The target was an Xcc1710-like domain-containing protein from Burkholderiales: MKLQPDNSGAHQGITAYGSAFVEVNGIRYTHSIIVMPEGPVRAWPAPSFAALTHACFQDLIQTLSGSAMIELLLFGSGARLRFPSPQLMTPFVERNIALETMDSHAACRTYNILAAEGRRVAAALLVGPDA

The starting binder was a 121-residue nanobody: QVQLVESGGGVVQPGRSLRLSCAASGFTSSGLRMGWYRQAPGKQRELVASIFVFIDQINYADSVKGRFTISRDNSKNTMYLQMNSLKPEDTAVYYCAKKVFLPSGSVYMYWGQGTQVTVSS

Structure prediction before any mutation:
């Protein structure tokens, strides 16, 4: 499929959200995702806040390392604001990636603002019925 | 020359109230987050309350939920912490903090000088 139009050079934008989905550039996702200004939307194997593990955050770091240098990570904690344990955040501190935690819908709104300003921001969003 | 200036600290009896203020000046943007932190003697500095600027999302430490209220007045670039039902365990130096993007694009946290709150009978 070669009909990816003008967004190969444009940032990925969040176009809608609801109780169990997030829509990026018109495409709906009903599972947790990683969004960056450039590159495809990635699945994030983190089905809920209660299911967060060290491996979930290692997967996230590996995904971020494969893209443009990210200076800020927005963690969308699902339906409400919940903070991961500090031990899960250590790899981000070691790599000088700032992290901000908010509910997933707040992260969507914040991502759009910062990405539109040209900031090197990523969003890792818990999405789905158990998020 | 960015500046955060705290006021409103003091000595009070348990069960009483105090209101802390933090006036911010010299910042070129609203930033990412403003908050109140505290440090009791011999302990690490801990978050008390914060507000994420873009979305007005507030977080409280569990130990202060229902007793403390963070708010801000954007027209005055001032953040407040209303502290009700104070306990001896709330005794600490309270710091105002603001997290912002630097011109380089990096994220940085600015701190005030701190204000002492002492709750004693």
């Amino acid at each position: 499929m070669k009909l990816q139009p003008d967004n190969s050079g444009a940032h990925q934008g969040i176009t809608a959200y609801g109780s169990a989905f997030v829509e990026v550039n018109g495409i709906r996702y009903t599972h947790s995702i990683i969004v960056m200004p450039e590159g495809p939307v990635r699945a994030w194997p983190a089905p809920s806040f209660a299911a967060l593990t060290h491996a979930c955050f290692q997967d996230l770091i590996q995904t971020l390392s494969g893209s443009a240098m990210i200076e800020l990570l927005l963690f969308g904690s699902g339906a409400r604001l919940r903070f991961p344990s500090p031990q899960l955040m250590t790899p981000f501190v070691e790599r000088n990636i700032a992290l901000e935690t908010m509910d997933s819908h707040a992260a969507c709104r914040t991502y759009n603002i910062l990405a539109a300003e040209g900031r090197r921001v990523a969003a890792a969003l818990l999405v789905g019925p158990d998020a | 020359q960015v500046q955060l200036v705290e006021s409103g600290g003091g000595v009070v009896q348990p069960g009483r109230s105090l209101r802390l203020s933090c006036a911010a000046s010299g910042f070129t943007s609203s930033g990412l987050r403003m908050g109140w932190y505290r440090q009791a003697p011999g302990k690490q500095r801990e978050l008390v309350a914060s507000i994420f600027v873009f979305i007005d999302q507030i977080n409280y430490a569990d130990s202060v939920k229902g007793r403390f209220t963070i708010s801000r007045d954007n027209s005055k670039n001032t953040m407040y912490l209303q502290m009700n039902s104070l306990k001896p365990e709330d005794t600490a130096v309270y710091y105002c903090a603001k997290k912002v993007f630097l011109p380089s694009g990096s994220v940085y946290m600015y701190w005030g000088q701190g204000t002492q709150v002492t709750v004693s009978s």

The site on the target combined nonpolar side chains, including Leu72, Met102, Ile113 and Leu114, with charged ones such as Glu100, Asp103 and Arg119. The nanobody reached it with all three binding loops, CDR1, CDR2 and CDR3. Residues are numbered sequentially along each chain, not by an antibody scheme. All structures and binding changes here were computed, not measured.

## Round 1: L32S

L32S was predicted to weaken binding. In the starting design, Leu32 of CDR1 rested against the target's Leu72. The variant could not be placed confidently on the target, but a small, polar serine would plausibly cover that nonpolar side chain poorly.

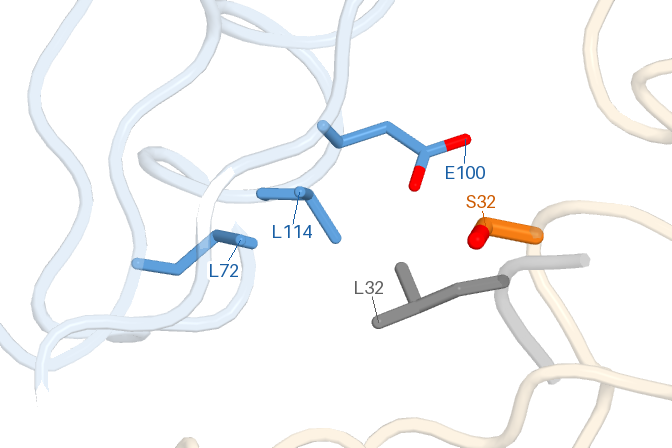
L32S, with the old side chain in gray, the new one in orange and target residues Leu72, Glu100 and Leu114 in blue. In every panel, a dashed line is a polar contact in that particular model; some don't hold up in repeat predictions, and the text doesn't count them.

## Round 2: F52H+Q57P

Computed binding went down with F52H+Q57P. In CDR2, Phe52 had lain against the target's Glu100 and Met102, while Gln57 touched Met102 and hydrogen-bonded to Asp103. No reliable structure emerged for the new complex. Histidine offers less nonpolar surface and proline cannot make glutamine's hydrogen bond, so either could have been responsible.

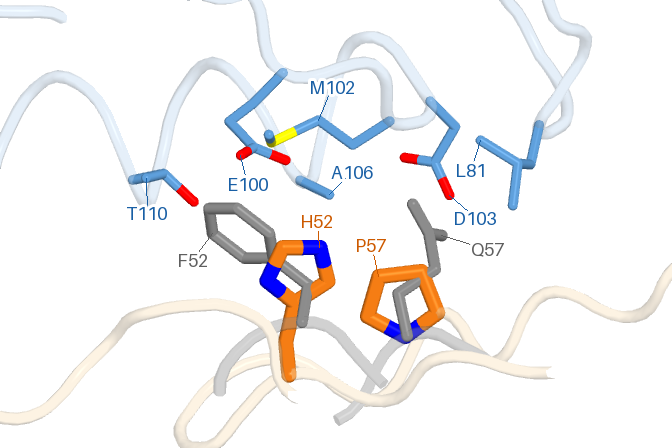
F52H+Q57P laid onto the earlier pose, with target Glu100, Met102 and Asp103.

## Round 3: K99Y

The K99Y variant was predicted to bind more weakly. Lys99 in CDR3 had lain along the target's Glu100 and formed a salt bridge with it. Where tyrosine would sit was uncertain, but losing the positive charge beside that acid was a likely cost.

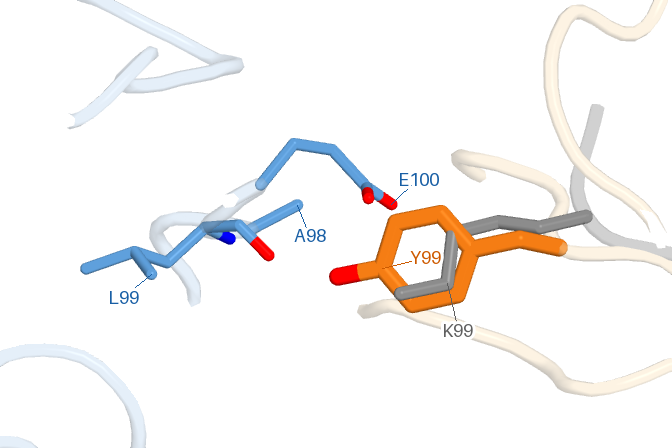
K99Y overlaid on the earlier pose, beside target Ala98, Leu99 and Glu100.

## Round 4: L102S+V107D

L102S+V107D, both in CDR3, was predicted to destabilize the complex. The binder's Leu102 had only grazed target Arg119, whereas Val107 sat against target Ala98. Putting a charged aspartate into that nonpolar contact may have been costly, though the variant's placement was unclear and neither substitution was tried alone.

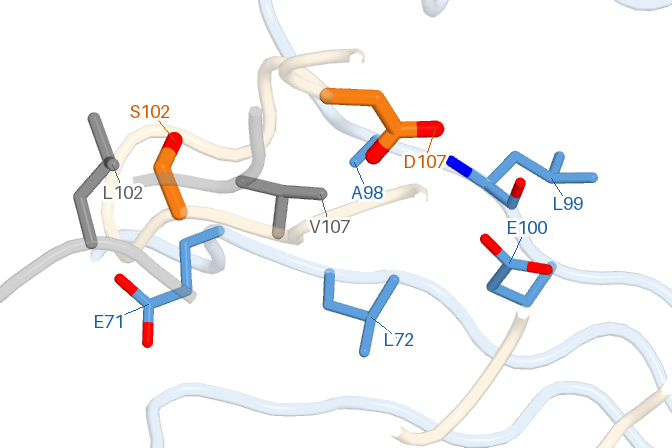
L102S+V107D laid onto the earlier pose, with target Glu71, Leu72 and Ala98.

## Round 5: F101I

Predicted binding was weaker with F101I. The ring of Phe101, in CDR3, had touched the target's Leu72, Leu114 and Arg119. Isoleucine is also hydrophobic, but its shorter, branched shape perhaps could not span those residues. The modelled complex was too uncertain to confirm this.

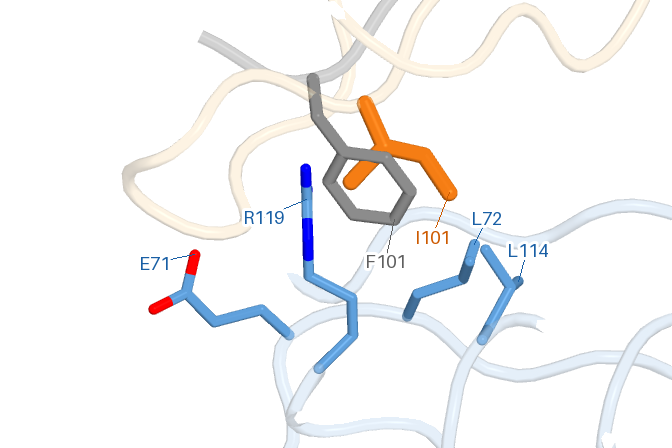
F101I among target Leu72, Leu114 and Arg119.

## Round 6: K99A+F101N

K99A+F101N was predicted to be damaging, leaving the starting design as the running best. The pair removed both the charge that met target Glu100 and the ring that met target Leu72, Leu114 and Arg119. Either loss could have mattered, and no dependable binding arrangement was found.

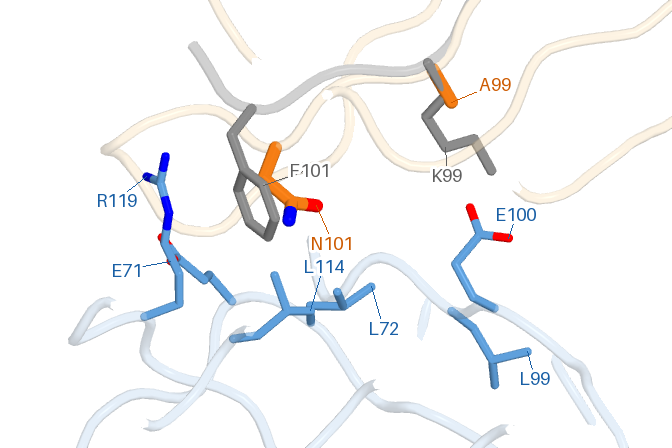
K99A+F101N overlaid on the earlier pose, with target Leu72, Glu100, Leu114 and Arg119.

## Round 7: R33S+I55V

R33S+I55V was predicted to bind more tightly and became the running best. In CDR1, Arg33's salt bridge to target Glu100 gave way to a hydrogen bond from Ser33. In CDR2, Ile55 had rested on target Ala106, while Val55 only brushed Arg109 and Thr110.

The binder's Lys99 also gained a hydrogen bond to the backbone of target Leu99. A small serine may have left the lysine more room beside Glu100, although the effects of the two substitutions could not be separated.

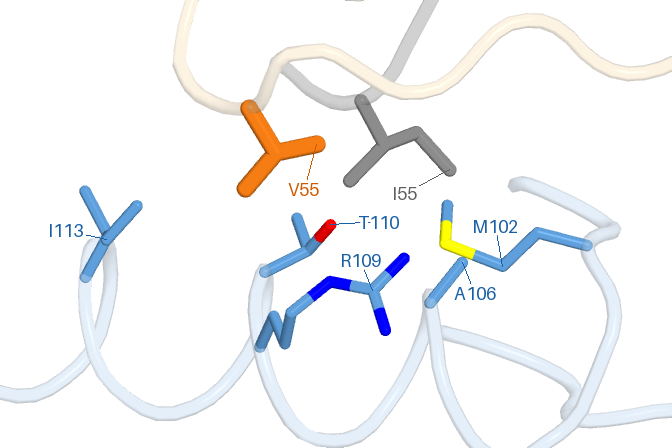
I55V beside target Ala106, Arg109 and Thr110.

## Round 8: F54L

Computed binding went up with F54L, which was carried forward. Leu54 in CDR2 touched the same target helix residues as phenylalanine had, Ile113 and Leu114, and neighboring Val55 now settled against target Thr110. The smaller side chain may have let the loop fit the helix more closely.

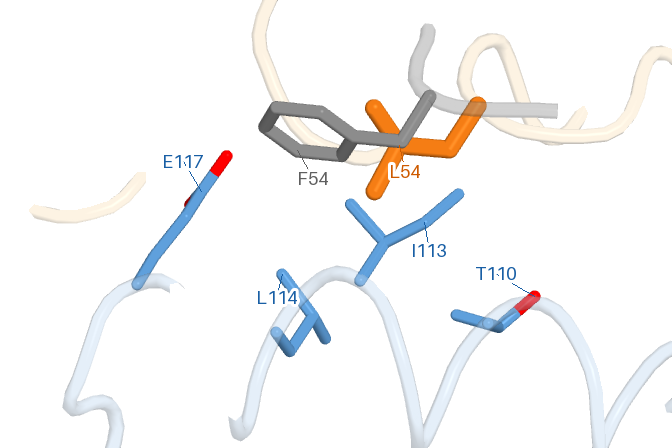
F54L with target Thr110, Ile113 and Leu114.

## Round 9: Q57M+F101Y

With Q57M+F101Y, predicted binding was far weaker. In the running best, Gln57 touched target Met102 and Ala106 and hydrogen-bonded to both the backbone and side chain of Asp103, bonds that methionine's side chain could not replace. Tyrosine added a hydroxyl to the ring that had met target Leu114 and Arg119. Without a trustworthy structure, it remained unclear which mattered more.

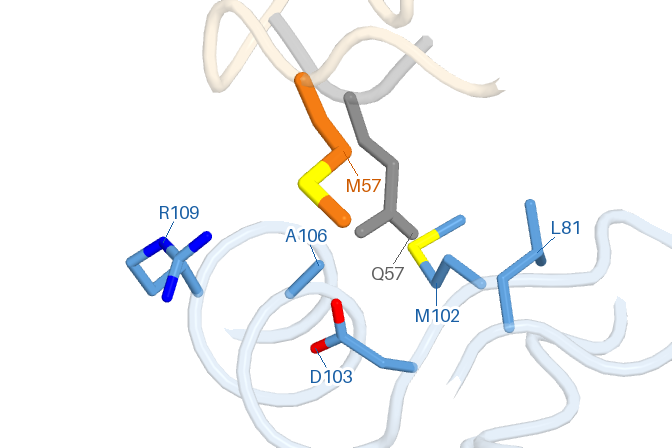
Q57M with target Met102, Asp103 and Ala106.

## Round 10: L54I+V55D

L54I+V55D was predicted to destabilize the complex severely. Leu54 had covered the target's Ile113 and Leu114, and Val55 had leaned on its Arg109 and Thr110. An aspartate near arginine might look attractive, but burying a charge is costly unless its partner is well aligned. Isoleucine's different branching could also have hurt, and the variant's position on the target was unresolved.

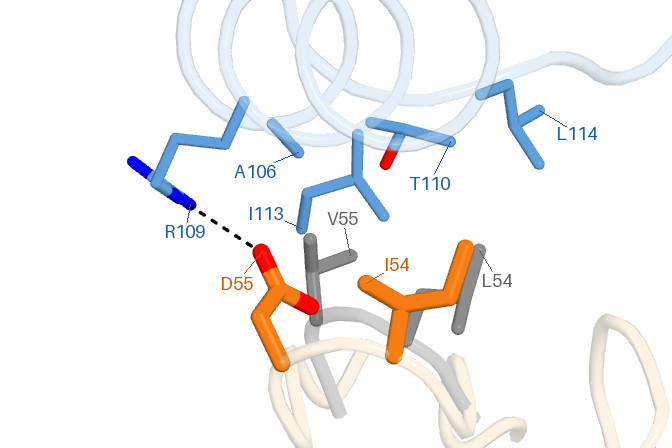
L54I+V55D beside target Arg109, Thr110, Ile113 and Leu114.

## Round 11: V55I+S106N

V55I+S106N was predicted to be advantageous, and both substitutions were kept. The restored Ile55 reached target Ala106 and Arg109, where valine had met Arg109 and Thr110. In CDR3, Ser106 had made a backbone hydrogen bond to target Glu71, whereas Asn106 had no lasting target contact.

Elsewhere, the binder's Leu32 picked up target Leu114, and Phe52 picked up target Leu81 and Ala106. Both lost touch with Glu100, and Gln57 lost its bond to the target's Asp103 backbone. The added nonpolar contact may have outweighed these losses, but neither substitution could be credited alone.

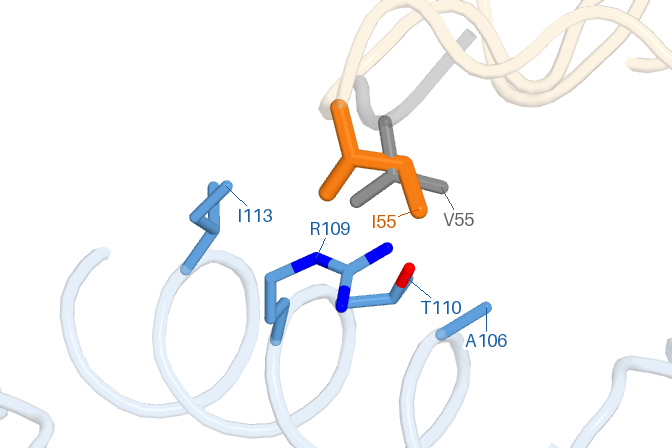
V55I with target Ala106, Arg109 and Thr110.

## Round 12: F101L

Computed binding fell sharply with F101L. Phe101 had again been touching the target's Leu72, Leu114 and Arg119, and the leucine variant had no convincing placement. Together with F101I, this suggested that hydrophobicity was not enough here, and that the ring's size or flatness mattered.

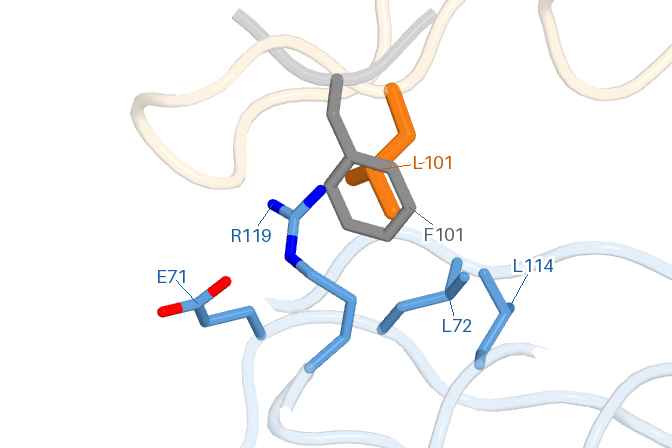
F101L among target Leu72, Leu114 and Arg119.

## Round 13: M109Q

M109Q was predicted to stabilize the complex and joined the running best. Neither methionine nor glutamine at this CDR3 position made consistent contact with the target, and the binder's Leu32 lost its contact with target Leu114. The contacts did not explain the gain.

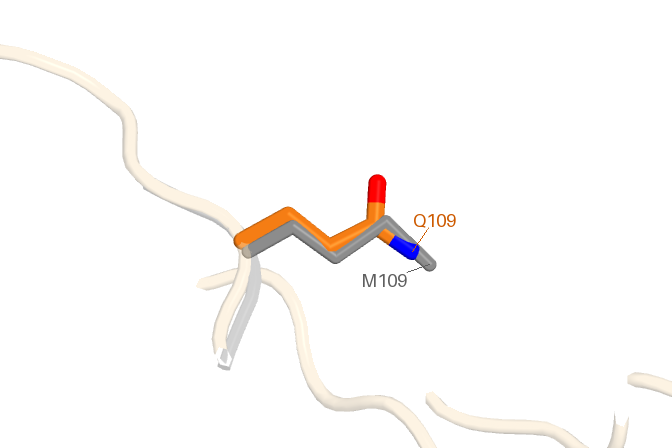
M109Q, with no target residue close enough to be drawn.

## Round 14: L32Q+F101Y

The L32Q+F101Y variant was predicted to bind much more weakly. Leu32 and Phe101 had shared the target's Leu72, with the ring also reaching Leu114 and Arg119. Both substitutions added polar groups that may have suited this largely nonpolar patch poorly. The new geometry was uncertain, however, and tyrosine was never tried on its own at position 101.

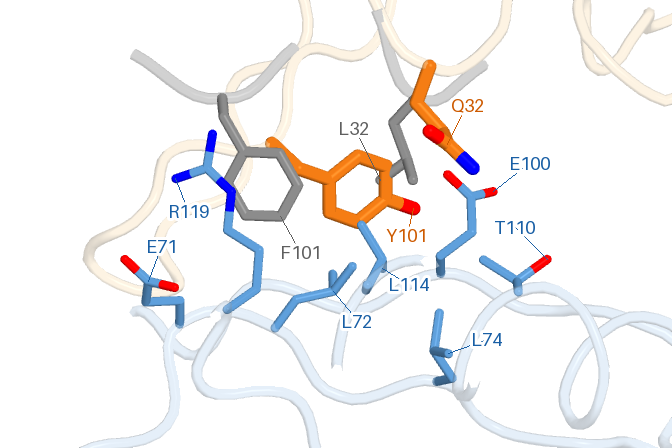
L32Q+F101Y laid onto the earlier pose, with target Leu72, Leu114 and Arg119.

## Round 15: G105R+V107T

G105R+V107T lowered computed binding and was not kept. In CDR3, Gly105 had lightly touched the target's Glu71 and Arg119, while Arg105 brought a positive charge close to target Arg120. Thr107 kept valine's contact with target Ala98 but lost the one with Leu72. Charge repulsion, reduced nonpolar contact or both could have been the cause.

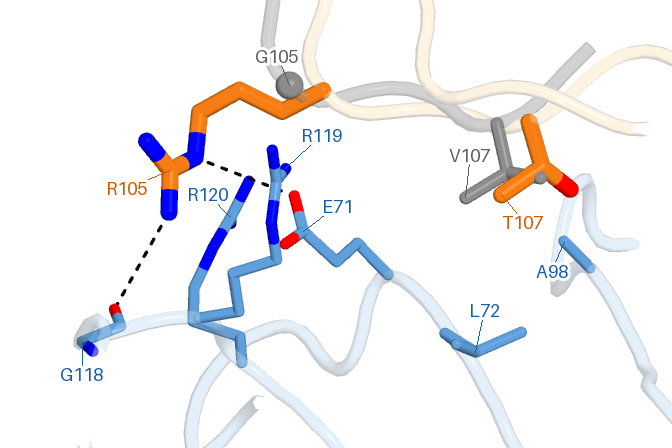
G105R+V107T with target Leu72, Ala98, Arg119 and Arg120.

## What the predictions favored

The best design overall came from round 13: QVQLVESGGGVVQPGRSLRLSCAASGFTSSGLSMGWYRQAPGKQRELVASIFVLIDQINYADSVKGRFTISRDNSKNTMYLQMNSLKPEDTAVYYCAKKVFLPSGNVYQYWGQGTQVTVSS

It carried R33S+F54L+S106N+M109Q, with position 55 back at isoleucine. It was predicted to bind far more tightly than the start, and its interface was modelled with confidence.

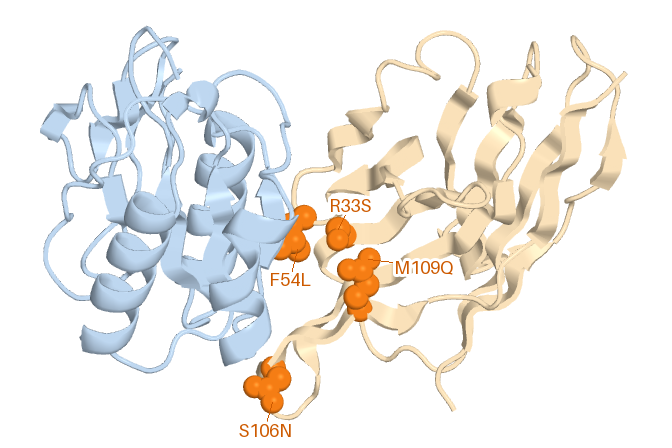
The final complex, with the target in pale blue, the binder in pale orange and side chains that differ from the start as orange spheres.

The predictions favored well-fitted nonpolar side chains across most of the site. The binder's Leu32, Phe101 and Val107 gathered around target Leu72, while Phe52 covered target Leu81, Met102 and Ala106. Leu54 and Ile55 lay along the target helix from Ala106 to Leu114, and Leu47 and Asn59 met target Phe83 and Leu81, respectively. The preferred shape depended on the position: leucine outranked phenylalanine at 54, while phenylalanine outranked both leucine and isoleucine at 101.

The favored polar contacts were a lysine at binder position 99 and a serine at 33, both facing target Glu100, and a glutamine at 57 hydrogen-bonding to target Asp103 and Arg109.

Single substitutions argued against serine at binder position 32, tyrosine at 99 and losing the ring at 101. With less certainty, paired ones argued against histidine at 52, aspartate at 55, polar residues at 107, replacing Gln57, and placing a positive charge at 105 beside the target's Arg120.